# Nanobody design against the tail fiber assembly protein of Pseudomonas trivialis

The target is the tail fiber assembly protein of *Pseudomonas trivialis*.

Target sequence: MIIVFDVDGRYLALADGIDPSEYADSIGGKAVTMVGEPPTEMHEPLIDGTWHIPEEVIYANAAAIETRWRLEQMPAALETLTAIQLGEIDILGTEQQWKDYWLSLRKWIASNPDFPDANKRPVQPS

Starting nanobody, numbered sequentially along the chain: EVQLVESGGGLVQPGGSLRLSCAASGRTDSIDDRGWFRQAPGQEREFVALIELDSGRADYSDSAKGRFTISRDNAKNTVYLQMNSLKPEDTGVYFCAALVIEDDLDIYWGQGTQVTVSS

Co-folded model of the target and the binder:
């Protein structure tokens, strides 16, 4: 697969029948023979002939996973907290620990510098 | 010392729409977040939507995304849940919640309003 890059380093989609080398020359760009095919639909070409997934796509995918996890945890934490307040005694963790957990989940969003690193998730009381 | 009153529940056919309202009274200046949960018979209470009153940022469950919209009218101390394209699996009692974050978290619940989606 040959990809044409313009003078600014942006890659171009070419119509069928266009000679990549001739077109690249006509615009002062570069025709690059890529290493294999794109591994996934998310991969974009680099001028060095390799494929990569853009950082913003990696972040967006991780953020989606962490947001779903957060939304599963928050109502469960509220239910647990309510059970403690109603006198349930077989629940691990204190009322305050469950409040703190919910509060940390509320802040598990894009403005948090640790988000969306799954290794830095808020930790459920035990 | 926050009181919540839901309204707007009812019986609707699949594909229909309903708008739920939740009016807050009492210490309403202290409320940080407002939200909606629902509970079908024999099921656990399920998150639907949450909105931060200051920023207006809203979070939705997967089942609600694209069909439900949470909104607020801070002047009336009221939040709404607009429910479109309703399905039988949306049937349940819908509870509004008010979350007060001072030194720690306090949670207030409404009495619930029944939503039934049936052909």
């Amino acid at each position: 697969m040959i990809i044409v890059f313009d003078v600014d380093g942006r890659y171009l989609a070419l119509a069928d029948g266009i000679d990549p080398s001739e077109y690249a020359d006509s615009i002062g760009g570069k025709a690059v023979t890529m290493v294999g095919e794109p591994p996934t639909e998310m991969h974009e070409p680099l001028i060095d002939g390799t494929w990569h997934i853009p950082e913003e796509v990696i972040y967006a995918n991780a953020a989606a996973i962490e947001t779903r996890w957060r939304l599963e945890q928050m109502p469960a934490a509220l239910e647990t907290l309510t059970a403690i307040q109603l006198g349930e005694i077989d629940i691990l963790g204190t009322e305050q620990q469950w409040k703190d957990y919910w509060l940390s989940l509320r802040k598990w969003i894009a403005s948090n510098p640790d988000f969306p690193d799954a290794n830095k998730r808020p930790v459920q009381p035990s | 010392e926050v009181q919540l009153v839901e309204s707007g529940g009812g019986l609707v056919q699949p594909g229909g729409s309903l708008r739920l309202s939740c009016a807050a009274s009492g210490r309403t200046d202290s409320i940080d977040d407002r939200g909606w949960f629902r509970q079908a018979p024999g099921q656990e209470r399920e998150f639907v939507a949450l909105i931060e009153l200051d920023s207006g940022r809203a979070d939705y469950s997967d089942s609600a995304k694209g069909r439900f919209t949470i909104s607020r009218d801070n002047a009336k101390n009221t939040v709404y849940l607009q429910m479109n394209s309703l399905k039988p699996e949306d049937t349940g009692v819908y509870f509004c919640a008010a979350l007060v974050i001072e030194d720690d978290l306090d949670i207030y619940w409404g009495q619930g309003t029944q939503v039934t989606v049936s052909s």

All structures and changes in binding described here are computational predictions, not measurements.

## 1. Leu50→Phe/Leu105→Tyr

The variant Leu50→Phe/Leu105→Tyr ranks far lower than the starting nanobody, which remains the template, the design on which further changes are made. In the template, CDR3 residue Leu105 lies against target Lys99 and Trp102 and forms a backbone hydrogen bond to that lysine, while Leu50 in CDR2 only grazes target Met74 and Trp102. The variant cannot be placed reliably on the target. The aromatic rings may be too bulky, but their effects cannot be separated here.

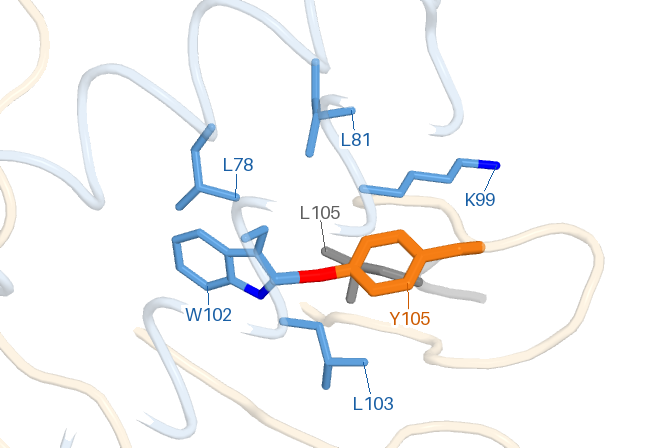
Leu105→Tyr beside target Leu78, Leu81, Lys99, Trp102 and Leu103, with the old side chain gray, the new one orange and target residues blue. Only one of the repeated predictions is pictured each time, with dashes for its possible hydrogen bonds; the description keeps to bonds found in a majority of the models.

## 2. Ser55→Gly/Asp103→Gly

Ser55→Gly/Asp103→Gly ranks higher and becomes the template. Neither Ser55 in CDR2 nor Asp103 in CDR3 has a lasting target contact, and of the glycines only Gly103 brushes the target, at Leu103. Elsewhere, binder Asp62 loses its salt bridge to target Arg68, and binder Asp104 comes near the like-charged target Asp100. These contacts do not explain the gain, although glycine may let the loops adopt more comfortable conformations.

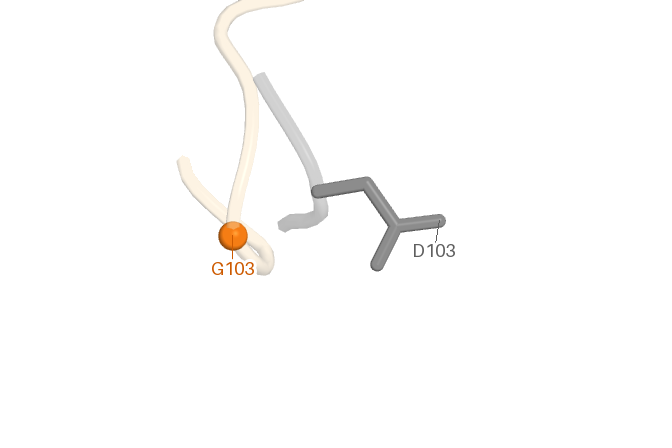
Asp103→Gly, with no target residue near enough to be drawn.

## 3. Asp33→Gly/Ile107→Tyr

With Asp33→Gly/Ile107→Tyr, the design ranks far lower. The template's Asp33, in CDR1, forms a salt bridge with target Arg106, and its Ile107, in CDR3, rests lightly on target Leu78, Leu81, Thr82 and Gln85. No dependable complex is predicted for the variant. The missing charge, a ring crowding the target helix, or both could be responsible.

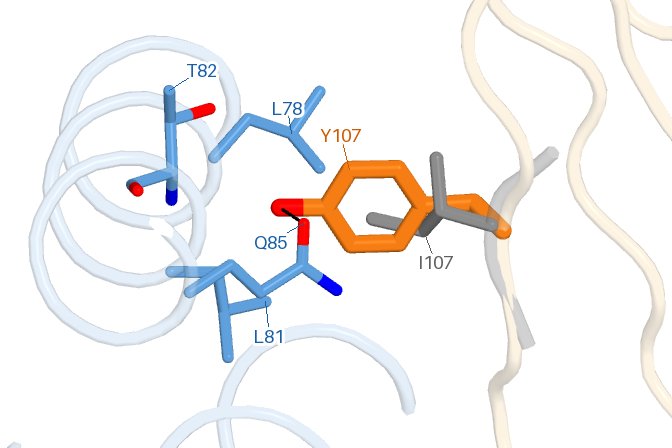
Ile107→Tyr next to target Leu78, Leu81, Thr82 and Gln85.

## 4. Ile101→Thr/Leu105→Val/Ile107→Thr

The triple CDR3 change Ile101→Thr/Leu105→Val/Ile107→Thr also ranks far lower. In the template, Ile101 covers target Trp102, Leu103 and Arg106, Leu105 meets target Lys99, Trp102 and Leu103, and Ile107 skims the helix around target Leu81. All three side chains shrink and two become polar, and the variant's position on the target is uncertain. This suggests that the loop needs its hydrophobic bulk.

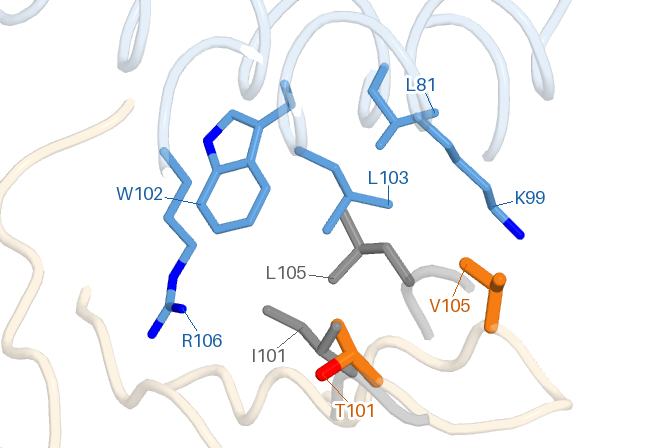
Leu105→Val and Ile101→Thr laid onto the template's pose, with target Leu81, Lys99, Trp102, Leu103 and Arg106.

## 5. Gly103→Asp/Leu105→Tyr/Asp106→Ser

Gly103→Asp/Leu105→Tyr/Asp106→Ser falls far below the template, and no convincing binding mode emerges. Binder Gly103 and Asp106 make only glancing contacts beforehand, with target Leu103 and Lys99 respectively, whereas binder Leu105 is closely packed. Since the starting nanobody accommodates Asp103, and Tyr105 also appears in variant 1, the tyrosine is the leading suspect, though it is not tested alone.

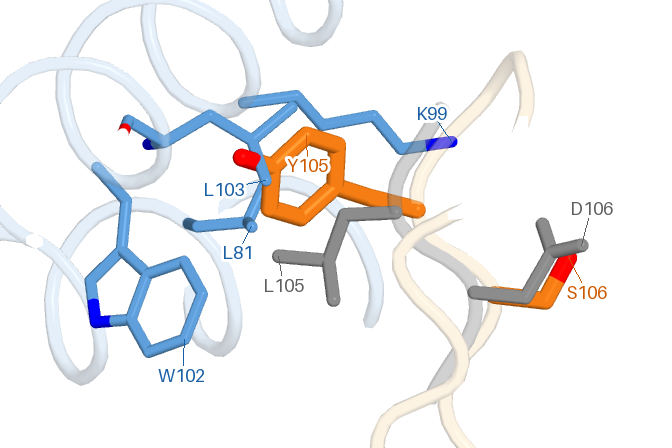
Leu105→Tyr and Asp106→Ser superimposed on the template's pose, with target Leu81, Lys99, Trp102 and Leu103.

## 6. Leu99→Trp/Asp104→Glu

Leu99→Trp/Asp104→Glu ranks much lower. In the template's CDR3, Leu99 spans target Leu78 and Trp102, while Asp104 hydrogen-bonds to target Gln96 and pairs with target Lys99. The variant has no trustworthy placement from which to read new contacts. Tryptophan may overfill the leucine's space, and glutamate, although it keeps the charge, may carry it past the aspartate's partners.

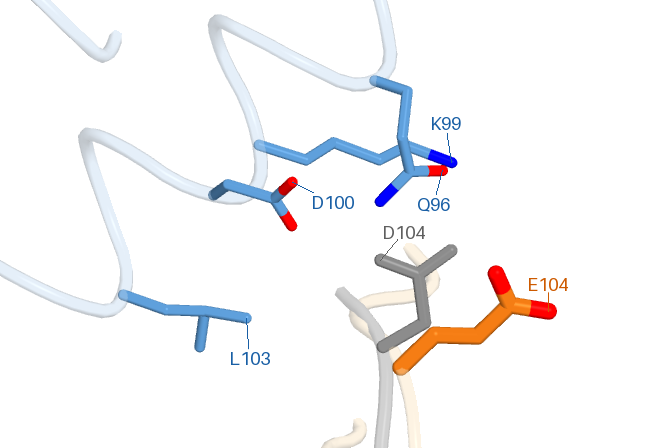
Asp104→Glu among target Gln96, Lys99, Asp100 and Leu103.

## 7. Asp33→Tyr/Asp104→Leu

The pair Asp33→Tyr/Asp104→Leu ranks lower. Binder Tyr33 replaces the salt bridge to target Arg106 with a hydrogen bond and leans on both that arginine and target Trp102. Binder Leu104 gives up the aspartate's polar bonds and only grazes target Gln96 and Leu103. The framework gains contacts, from Arg45 to target Thr82 and from Trp109 to target Gln85, but these apparently do not make up for the lost charge pairing.

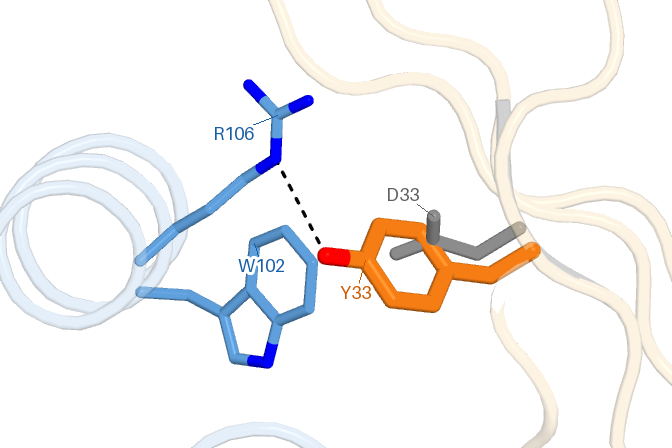
Asp33→Tyr beside target Trp102 and Arg106.

## 8. Asp33→Ser/Arg57→Glu

Asp33→Ser/Arg57→Glu ranks higher, and both changes are carried forward. Binder Ser33 hardly reaches target Arg106, but its CDR1 neighbor Asp32 takes over the salt bridge. In CDR2, replacing Arg57 removes a positive charge close to target Arg70, although Glu57 makes no persistent contact in this model. Relieving that repulsion while keeping target Arg106 paired is a plausible source of the gain.

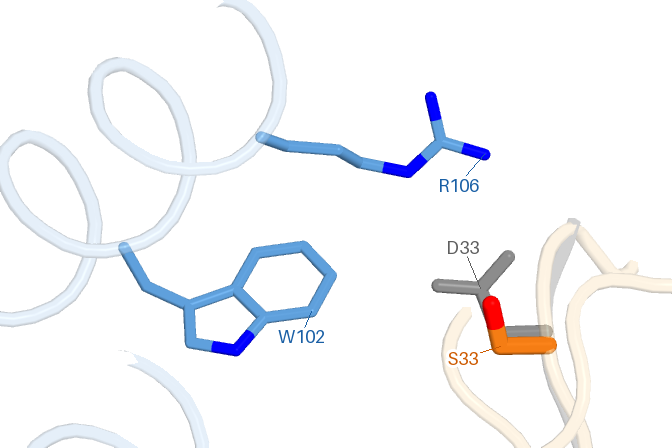
Asp33→Ser with target Trp102 and Arg106.

## 9. Asp29→Ser/Glu52→Gln/Asp59→Thr

Asp29→Ser/Glu52→Gln/Asp59→Thr ranks higher again and is the new template. In CDR2, Thr59 settles against target Leu71 and Pro75, which the aspartate only skims, and its methyl group probably suits this nonpolar patch better than a carboxylate. Binder Gln52 lies against target Arg106 without the former salt bridge, and CDR1 position 29 has no stable contact before or after. Binder Phe37, Arg45 and Leu50 also gain packing against target Thr82, Leu86 and Leu78 respectively, so the benefit may be spread across the interface.

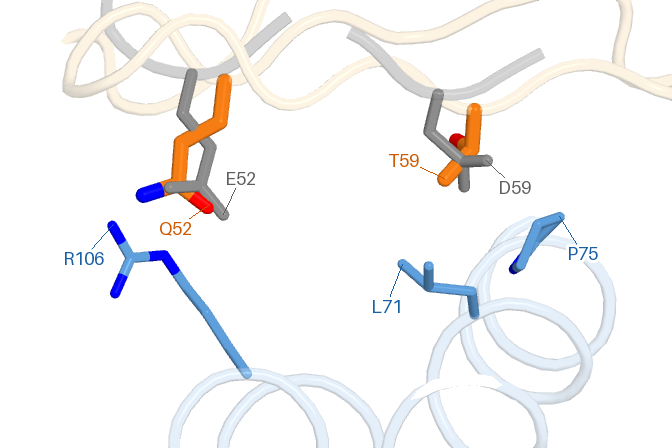
Asp59→Thr and Glu52→Gln with target Leu71, Pro75 and Arg106.

## 10. Leu50→Phe/Ile101→Leu

Leu50→Phe/Ile101→Leu ranks lower than this template. Binder Phe50 keeps the contact with target Leu78, and binder Leu101 reaches target Arg106 as well as Leu103. However, binder Phe37 loses its packing against target Thr82, as does binder Thr59 against target Leu71, so the new shapes may disturb the wider fit. Because a complex is still predicted with Phe50, Tyr105 looks the likelier cause of the large drop in variant 1.

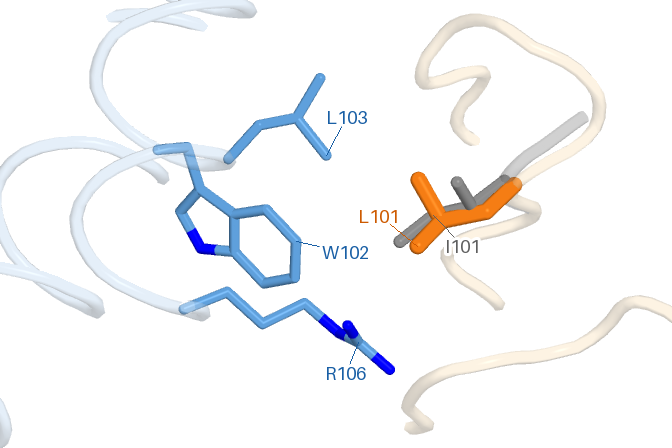
Ile101→Leu near target Trp102, Leu103 and Arg106.

## 11. Leu99→Trp/Asp104→Leu

Combining Leu99→Trp/Asp104→Leu gives a far lower rank, with no reliable arrangement of the complex. Leucine cannot reproduce the bonds from binder Asp104 to target Gln96 and Lys99, yet variant 7 carries it with a smaller penalty. Both variants containing Trp99 fall steeply, which suggests that the space by target Leu78 and Trp102 is too tight for an indole.

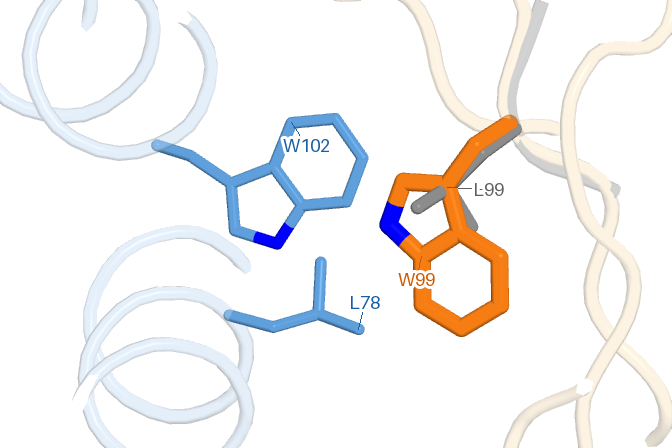
Leu99→Trp laid onto the template's pose, with target Leu78 and Trp102.

## 12. Ser33→Asp/Leu105→Ala

Ser33→Asp/Leu105→Ala ranks far lower. Binder Ala105 retains the backbone hydrogen bond and packing with target Lys99 but no longer covers target Trp102 and Leu103. Binder Asp33 reclaims target Arg106 at the expense of binder Asp32, and among other shifts binder Asp104 loses its hydrogen bond to target Gln96. As the salt bridge merely changes hands, the shortened side chain at 105 is the more probable cause.

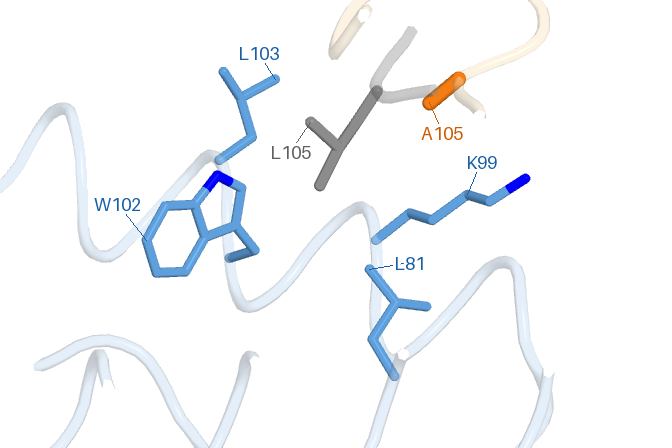
Leu105→Ala among target Leu81, Lys99, Trp102 and Leu103.

## 13. Leu105→Arg/Asp106→Gly

The variant Leu105→Arg/Asp106→Gly ranks far below the template and cannot be positioned with confidence. In the current template, Asp106 forms a salt bridge with target Lys99, the same lysine that binder Leu105 lies against. The changes remove that acid and put a positive charge in a largely hydrophobic site, so both packing and electrostatics probably suffer.

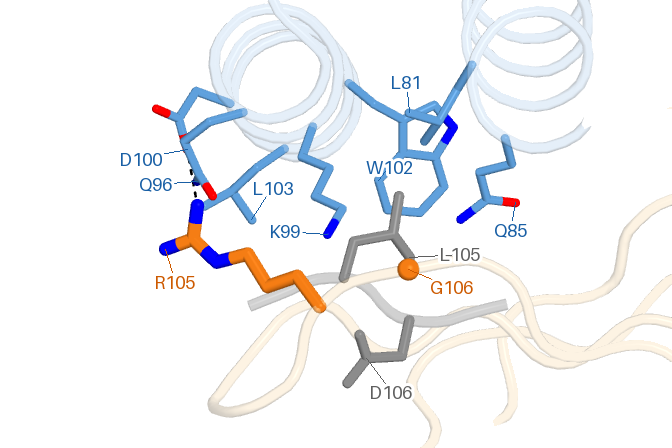
Leu105→Arg and Asp106→Gly with nearby target residues, including Lys99, Asp100, Trp102 and Leu103.

## 14. Ser33→Asn/Leu105→Arg/Ile107→Met

Ser33→Asn/Leu105→Arg/Ile107→Met likewise ranks far lower, and its interface is unresolved. The template's Ser33 only brushes target Trp102, and its Ile107 rests against target Leu81. Binder Asp106 is retained this time, which points toward Arg105 as a shared liability, although asparagine and the more flexible methionine may contribute.

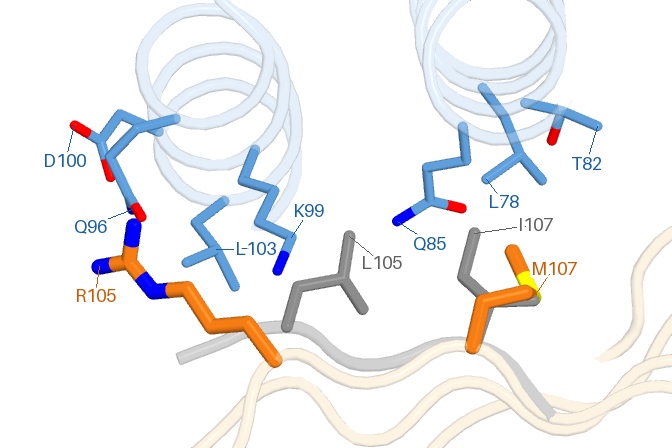
Leu105→Arg and Ile107→Met overlaid on the template's pose, with target residues including Leu78, Thr82, Lys99 and Leu103.

## 15. Leu105→Arg/Asp106→Glu

With Leu105→Arg/Asp106→Glu, the rank is again far lower. Glutamate preserves a negative charge that could pair with target Lys99, yet no credible complex results. Arg105 fares badly whether binder position 106 holds glycine, aspartate or glutamate, consistent with a need for a nonpolar partner for target Trp102 and Leu103.

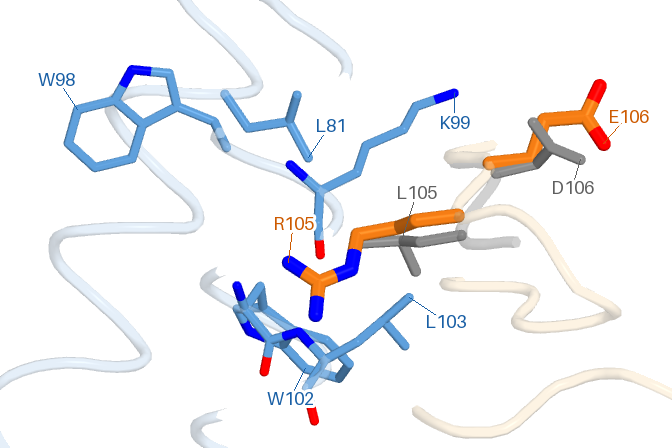
Leu105→Arg and Asp106→Glu laid onto the template's pose, with target Leu81, Trp98, Lys99, Trp102 and Leu103.

## 16. Asp32→Phe/Ser33→Val/Ile101→Glu

Asp32→Phe/Ser33→Val/Ile101→Glu ranks much lower. Binder Phe32 lies against target Trp102 and Arg106 but cannot supply the aspartate's salt bridge, and Val33 remains as peripheral as the serine. Binder Glu101 still meets target Leu103, now setting a charge against a hydrocarbon side chain. Binder Phe37, Arg45 and Thr59 also lose packing contacts. Removing an acid from a basic site while adding one at a nonpolar site may explain the drop.

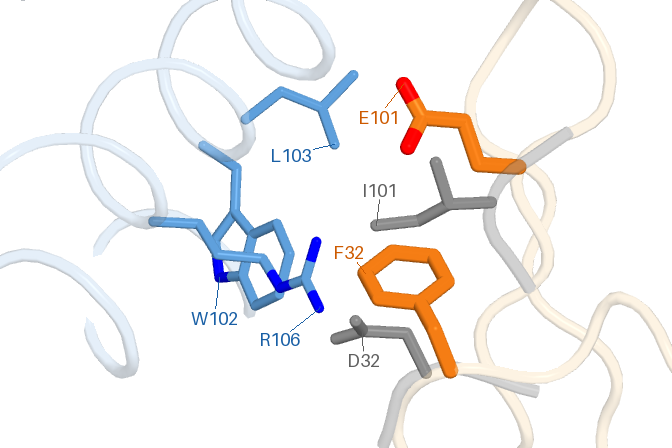
Asp32→Phe and Ile101→Glu with target Trp102, Leu103 and Arg106.

## 17. Gln52→Ser/Asp104→Asn

Gln52→Ser/Asp104→Asn ranks about level with the template and is not adopted. Binder Asn104 keeps the hydrogen bond to target Gln96 while shedding both the attraction to target Lys99 and the repulsion from target Asp100, effects that may cancel. Binder Ser52 no longer reaches target Arg106, but binder Ile101 now does. Framework Phe37 loses packing against target Leu78 and Thr82 without an evident net cost.

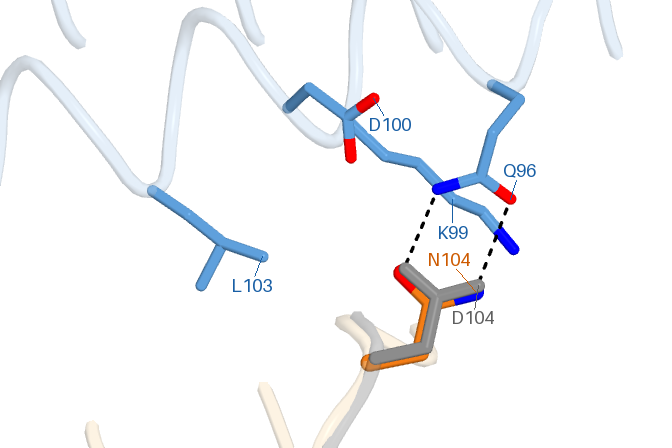
Asp104→Asn among target Gln96, Lys99, Asp100 and Leu103.

## The final design and what the predictions favor

Variant 9 is the best design and ranks far higher than the starting nanobody. It carries Asp29→Ser/Asp33→Ser/Glu52→Gln/Ser55→Gly/Arg57→Glu/Asp59→Thr/Asp103→Gly, and its interface is predicted with moderate confidence.

Final sequence: EVQLVESGGGLVQPGGSLRLSCAASGRTSSIDSRGWFRQAPGQEREFVALIQLDGGEATYSDSAKGRFTISRDNAKNTVYLQMNSLKPEDTGVYFCAALVIEGDLDIYWGQGTQVTVSS

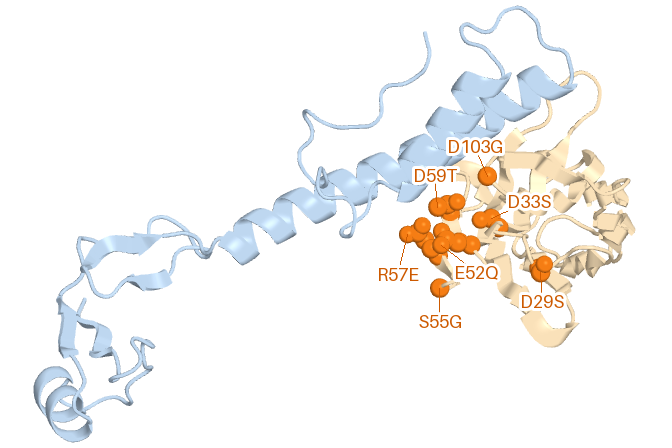
The final complex, with the target pale blue, the binder pale orange and side chains that differ from the start shown as orange spheres.

Every variant combines changes, so preferences at single positions are inferences. The predictions favor medium-sized aliphatic side chains against the target's helices. In CDR3, Leu105 meets target Lys99, Trp102 and Leu103, Leu99 spans target Leu78 and Trp102, and Ile101 and Ile107 cover target Leu103 and Leu81 respectively. Binder Leu50 and framework Phe37, Arg45, Phe47 and Trp109 extend this surface along the target helix from Pro75 to Leu86.

Around this core, the predictions favor acids facing basic residues: binder Asp32 with target Arg106, binder Glu57 with target Arg70, and binder Asp104 and Asp106 with target Lys99. At binder position 104, a neutral hydrogen-bonding asparagine appears comparable. The higher-ranking designs also have a neutral Thr59 against target Leu71 and Pro75, a small Ser33, and glycines at binder positions 55 and 103.

The predictions disfavor replacing binder Leu105 with a smaller, aromatic or positively charged residue, enlarging binder Leu99 to tryptophan, making binder positions 101 or 107 polar, and leaving target Arg106 without an acidic partner. They reward keeping the aliphatic core of CDR3 intact while adjusting charge and flexibility around it.